The target is a glutaredoxin domain-containing protein from Archaea.

Target sequence: MDIRVYTTGVCPNCKQLKQALEKQNKTYQEVNMTTAEALTELNMNGVFTLSAPVLQIRNKFYTHDKLFRDNNLDINSLNNILSQEESA

Starting minibinder sequence: QKLSLKQGVALMVAYAQSLASGDSEIDFSDVSDDTVKAGFAALRLVRQGDLNDDEEVSVSALSDEEYEELLREVAARPEEMMRPAREFLERQ

Predicted complex (target, then binder):
Amino acid sequence: MDIRVYTTGVCPNCKQLKQALEKQNKTYQEVNMTTAEALTELNMNGVFTLSAPVLQIRNKFYTHDKLFRDNNLDINSLNNILSQEESA
Amino acid sequence: QKLSLKQGVALMVAYAQSLASGDSEIDFSDVSDDTVKAGFAALRLVRQGDLNDDEEVSVSALSDEEYEELLREVAARPEEMMRPAREFLERQ
Repeated sequence: MDIRVYTTGVCPNCKQLKQALEKQNKTYQEVNMTTAEALTELNMNGVFTLSAPVLQIRNKFYTHDKLFRDNNLDINSLNNILSQEESA
Repeated sequence: QKLSLKQGVALMVAYAQSLASGDSEIDFSDVSDDTVKAGFAALRLVRQGDLNDDEEVSVSALSDEEYEELLREVAARPEEMMRPAREFLERQ
């Protein structure tokens, strides 16, 4: 499963997401979201947020508002997303 | 053929985001001047409308005058310039 996490430099929410993925033994690629290349890729997929993190699984993108509530990672939402994408 | 139409428009949304965000640290140092010019050419085509987005639009450099005019517009009104570009990308 192809997973990317778009992050910024100082990003506590990014740390939460990465730790949750690692706890579930998911391999992911971390992408610096502040580069022109990364933003262009996000914009090509209709993702115009500057708010980190953004989770990409294959061709699907999950922005901060899908993953967090009140700046805390919603583990149930993440687990549902991971289960859906694993059932290719 | 340095950029497709879609890639050029997407690049220009990122460029305008960097101009509109006062504390954004978006790094364009790895983007050549020719690539930026190709992005502006793509933006001009989208603003003109009536594009076939399945074509490999000639990513030719703008004239110096056209480029300077577009630069001034994006610098003056980055959010206004981003709106049609984002709408184009959403239709893709």

All structures and binding effects here are computed rather than measured, so they may be mistaken.

## Design 1: position 10

What happens when A10->R puts a long, charged side chain on the binder's first helix? The predicted effect is strongly negative. A10 nestles against the target's T40, N43 and M44, and its backbone hydrogen-bonds to N43. With arginine, the binder cannot be placed reliably, probably because the helices meet too closely here to admit it. The starting design remains the running best.

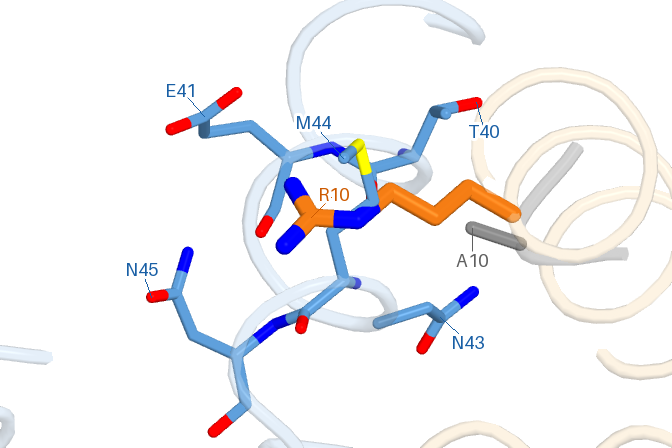
A10->R overlaid on the earlier pose near target T40, N43 and M44, with the old side chain gray, the new one orange and target residues blue. In every panel, a dashed line is a polar contact in that particular model; the description keeps to bonds found in a majority of the models.

## Design 2: positions 11 and 86

How does the binder fare with L11->N in helix 1 and R86->W in helix 4? The pair is predicted to weaken binding greatly and is dropped. L11 only grazes the target's T40, while R86 rests against its F48. The variant has no dependable bound arrangement. Losing a hydrophobic leucine could disturb the binder's fold, or tryptophan could crowd F48, but the two effects cannot be separated.

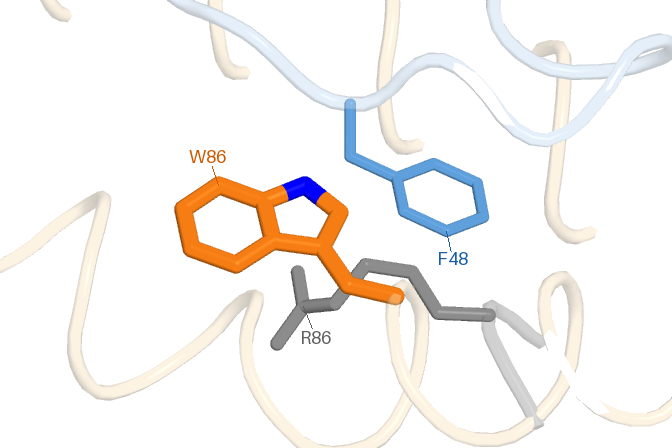
R86->W beside the target's F48.

## Design 3: positions 26 and 89

Can threonine stand in for two hydrophobic binder residues, through I26->T in a loop and L89->T in helix 4? This is predicted to destabilize the complex severely, so neither is kept. I26 lies against target L39, and L89 against target N43 and F48. The new contacts are uncertain, but the smaller, more polar threonine plausibly covers these surfaces poorly at one or both sites.

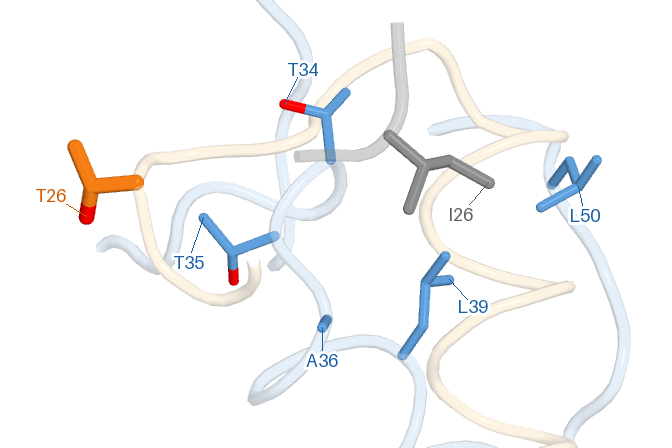
I26->T overlaid on the earlier pose, near target T34, A36 and L39.

## Design 4: positions 25 and 86

Does charge matter when E25->Q neutralizes a loop residue and R86->E turns a base into an acid? Predicted binding is essentially unchanged, and the running best stays. Q25 brushes target T34 as E25 does, and E86 keeps the contact with target F48. That contact may rely on the side chain's carbon stem more than its charged tip.

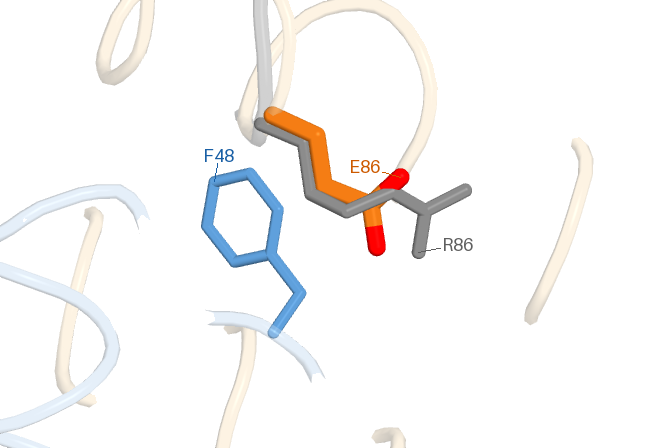
R86->E next to target F48.

## Design 5: positions 14 and 17

What comes of placing two hydroxyl groups on helix 1, with A14->T and Q17->S? The predicted effect is negative, and both are discarded. A14 touches target L39. Q17 hydrogen-bonds to the target's N43 and F48 backbone and leans on its L50. How the variant sits is unclear. Branched threonine may fit badly beside L39, and both new residues tend to favor a helix less than those they replace.

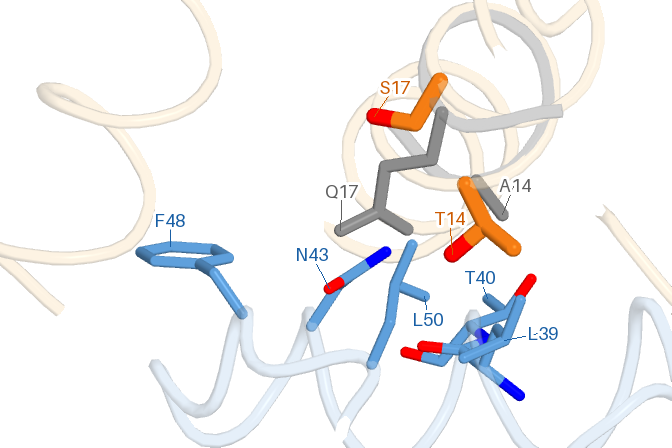
A14->T and Q17->S overlaid on the earlier pose, with target L39, N43, F48 and L50.

## Design 6: position 28

How much difference does the single hydroxyl added by F28->Y make? It is predicted to impair binding sharply, so F28 stays. This binder loop residue sets its ring against target A36, whereas the tyrosine version yields no trustworthy placement. The ring may occupy a snug, nonpolar space with no room or partner for a hydroxyl.

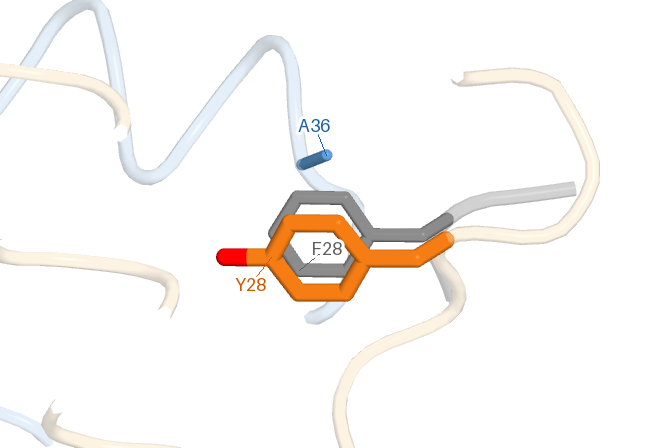
F28->Y beside target A36.

## Design 7: positions 6 and 25

What follows from K6->Y in helix 1 together with E25->S in the loop? A large loss of binding is predicted, and the pair is set aside. K6 lies along target M44 and hydrogen-bonds to its backbone, while E25 hardly reaches target T34. The variant's contacts cannot be assigned. Losing lysine's flexible reach seems the likelier cause, though this design does not isolate it.

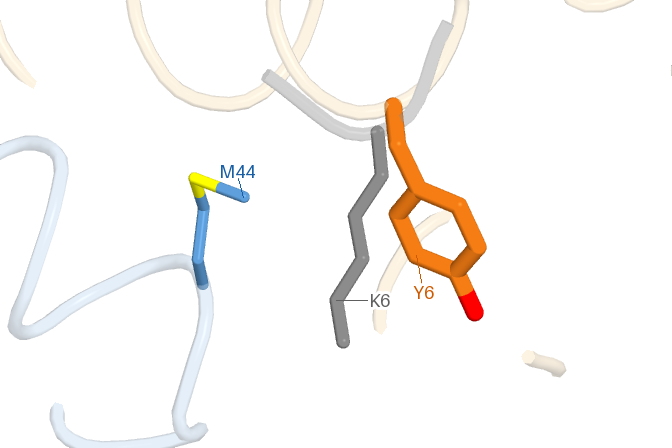
K6->Y next to target M44.

## Design 8: position 27

Does a hydrophobic side chain suit the binder's loop in D27->L? The replacement is predicted to weaken binding and is not kept. D27 forms backbone-to-backbone hydrogen bonds with target T34 and A36, and with leucine the bound position becomes uncertain. Those bonds need no particular side chain, so aspartate may matter by holding the loop in shape.

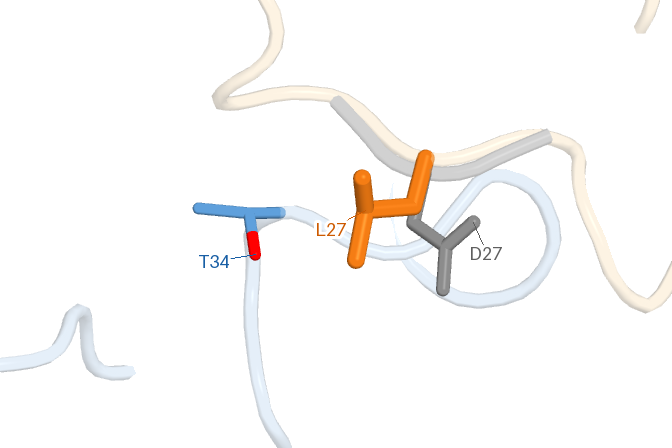
D27->L near target T34.

## Design 9: positions 17 and 23

What do Q17->A in helix 1 and D23->L in the loop do together? They are predicted to improve binding, and this design becomes the running best. A17 gives up glutamine's hydrogen bonds to target N43 and F48 but still touches target L50. Binder position 23 makes no lasting target contact before or after. The contacts do not explain the gain. Alanine's preference for helices might contribute, but neither replacement can be credited alone.

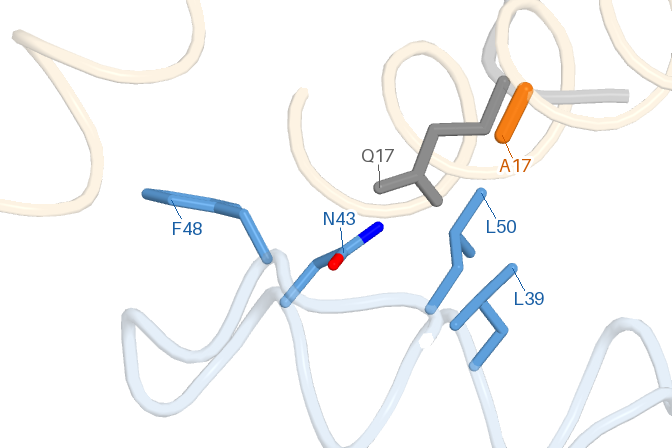
Q17->A among target L39, N43, F48 and L50.

## Design 10: positions 28 and 90

How does the running best respond to F28->L in the loop and E90->N in helix 4? The predicted effect is markedly negative, and neither goes forward. F28 meets target A36 and E90 meets target F48, while the variant has no well-defined position. Both new side chains are shorter, so either might fall short of its partner.

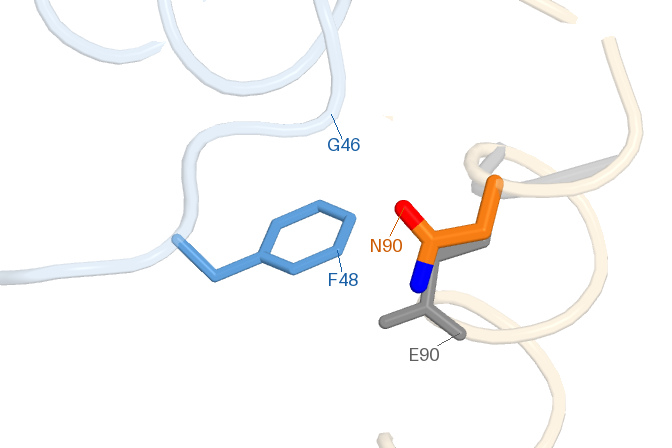
E90->N near target G46 and F48.

## Design 11: positions 13 and 14

What if V13->E and A14->R place opposite charges side by side on helix 1? They are predicted to destabilize the complex greatly, leaving the running best unchanged. V13 contacts target N43 and F48, and A14 faces target L39. No reliable arrangement emerges afterward. Burying charge against this largely nonpolar surface is probably costly, and arginine also needs far more room than alanine.

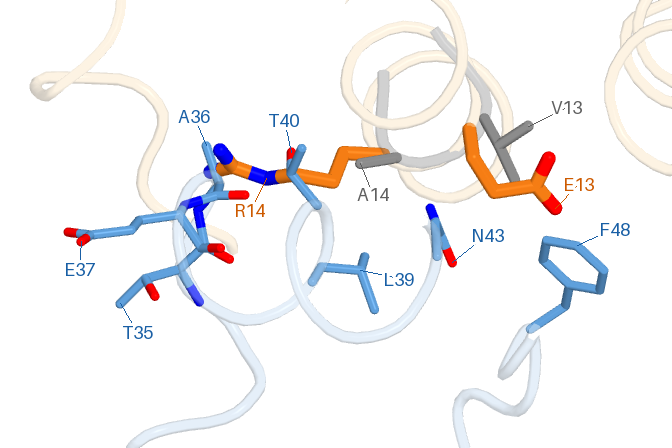
V13->E and A14->R overlaid on the earlier pose, with target L39, T40, N43 and F48.

## Design 12: positions 11 and 25

Where does combining L11->E in helix 1 with E25->R in the loop lead? Binding is predicted to be much weaker, and the design is dropped. L11 and E25 only skim target T40 and T34, respectively, and the variant's placement is unresolved. Such light contacts explain little. Both designs that make position 11 polar fare badly, hinting that leucine supports the binder's own core, although each carries a second replacement.

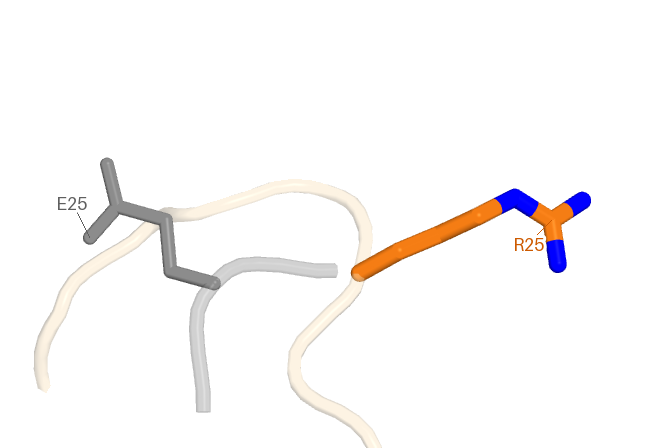
E25->R overlaid on the earlier pose, with no target residue close enough to be drawn.

## Design 13: position 7

What does a positive charge early in helix 1 do, as in Q7->R? It is predicted to strengthen binding, giving a new running best. Q7 rests against target M44, and R7 preserves that contact while adding a salt bridge to target E41. Arginine appears to suit both neighbors, offering its carbon stem to the methionine and its charged end to the glutamate.

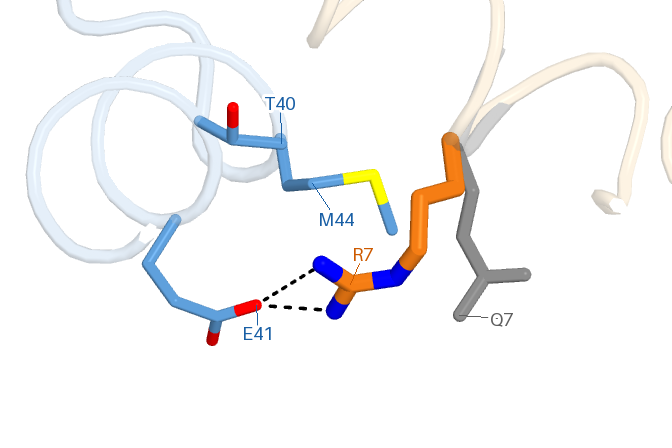
Q7->R with target T40, E41 and M44.

## Design 14: position 13

How does arginine fare farther along the same helix, in V13->R? Here it is predicted to impair binding severely, so valine stays. In the running best, V13 sits against target N43, but with arginine the binder finds no convincing position. The long, charged side chain is probably hard to accommodate between the two proteins.

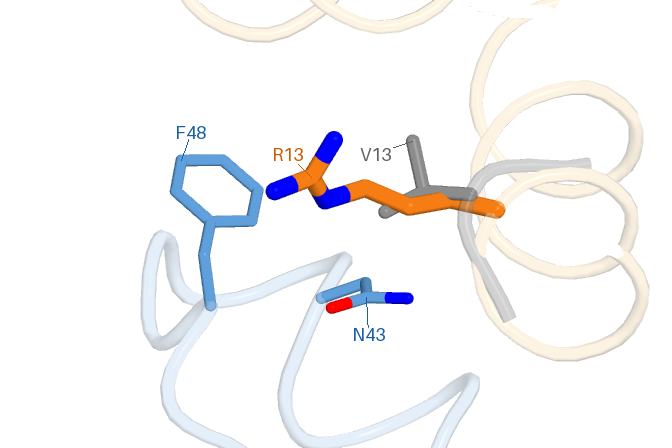
V13->R near target N43 and F48.

## Design 15: position 13

And what about an uncharged ring at that site, with V13->F? The predicted effect is negative, though less so than with arginine, and V13 is retained. F13 keeps the contact with target N43 and adds target F48, while binder D27 gains a contact with target T35. These additions do not account for the decline. The ring may fit only with some strain, so touching more of the target need not help.

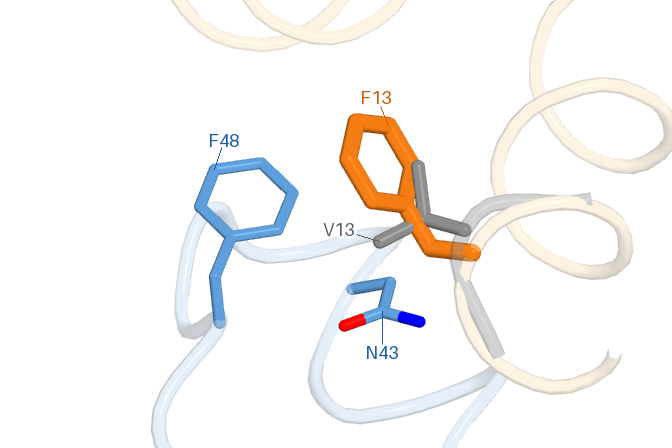
V13->F beside target N43 and F48.

## Design 16: position 59

Does trimming a binder loop residue with V59->A change anything? It is predicted to stabilize the complex and is carried into the running best. Neither valine nor alanine has a persistent contact with the target, so the interface offers no explanation. An indirect effect on the binder's loop or fold is possible.

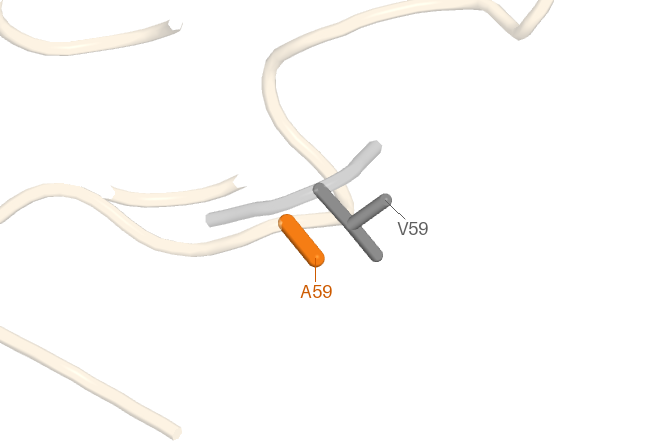
V59->A, with no target residue near enough to show.

## Design 17: position 28

What results when F28->D trades the loop's aromatic ring for a short acid? This is predicted to weaken binding drastically and is not adopted. Where F28 presses against target A36, D28 scarcely reaches it, and binder L89 loses its contact with target N43. Binder R7, I26 and D27 pick up contacts with target T40, A36 and T35, respectively, but these apparently cannot make up for the ring, which may brace the loop.

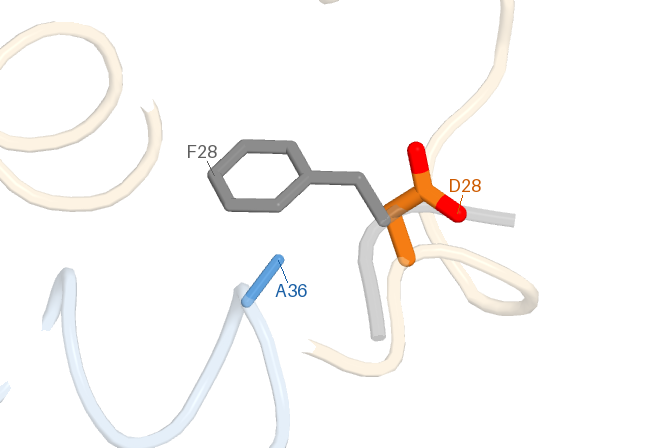
F28->D next to target A36.

## Design 18: position 72

What is the effect of reversing a charge on the binder's helix 3 with R72->E? The predicted effect is about neutral, and the running best keeps R72. Neither side chain engages the target steadily, which is consistent with charge mattering little at this position.

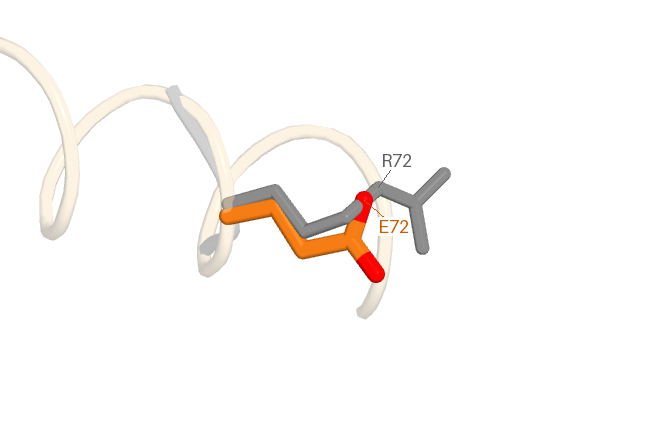
R72->E, with no target residue within drawing range.

## What the target wants from a binder

The best design overall is design 16, which carries Q7->R, Q17->A, D23->L and V59->A. It is predicted to bind far better than the start, and its interface is modelled with confidence.

Final sequence: QKLSLKRGVALMVAYAASLASGLSEIDFSDVSDDTVKAGFAALRLVRQGDLNDDEEVSASALSDEEYEELLREVAARPEEMMRPAREFLERQ

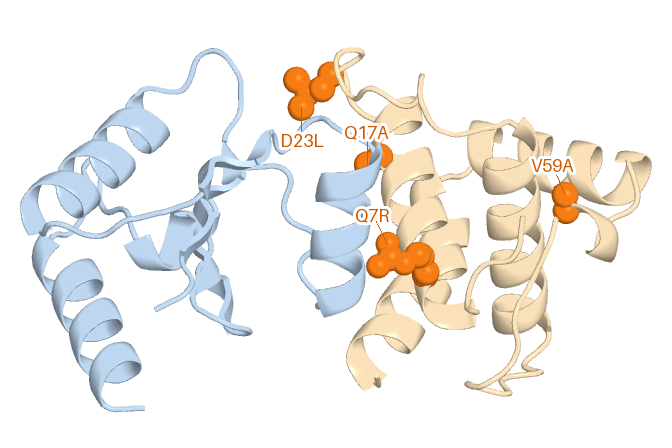
The whole final complex, with the target pale blue, the binder pale orange and the side chains that differ from the start as orange spheres.

The predictions favor a binder whose first helix lies close along the target's L39, N43 and M44. Long, basic side chains suit the start of that helix, where K6 reaches the backbone of target M44 and R7 pairs with target E41. Farther along, they favor compact, nonpolar residues: A10 against target N43 and M44, V13 against N43, A14 against L39 and A17 against L50. The case for A14, A17 and K6 rests on paired replacements.

In the binder's loop, the predictions favor hydrophobic I26 against target L39, aspartate at 27 where the backbone pairs with target T34 and A36, and phenylalanine at 28 against A36. On helix 4, R86, L89 and E90 gather around target F48, where enough hydrocarbon to cover the ring seems useful and the charge at 86 seems unimportant. L23 and A59 belong to the favored sequence without steadily touching the target.

The predictions argue against bulky side chains at binder positions 10 and 13 and against replacing F28, even with tyrosine. Less directly, they discourage charge at 14 and polar residues at 11, 26 and 89. Overall, they favor a close fit of suitably sized side chains over simply adding contacts.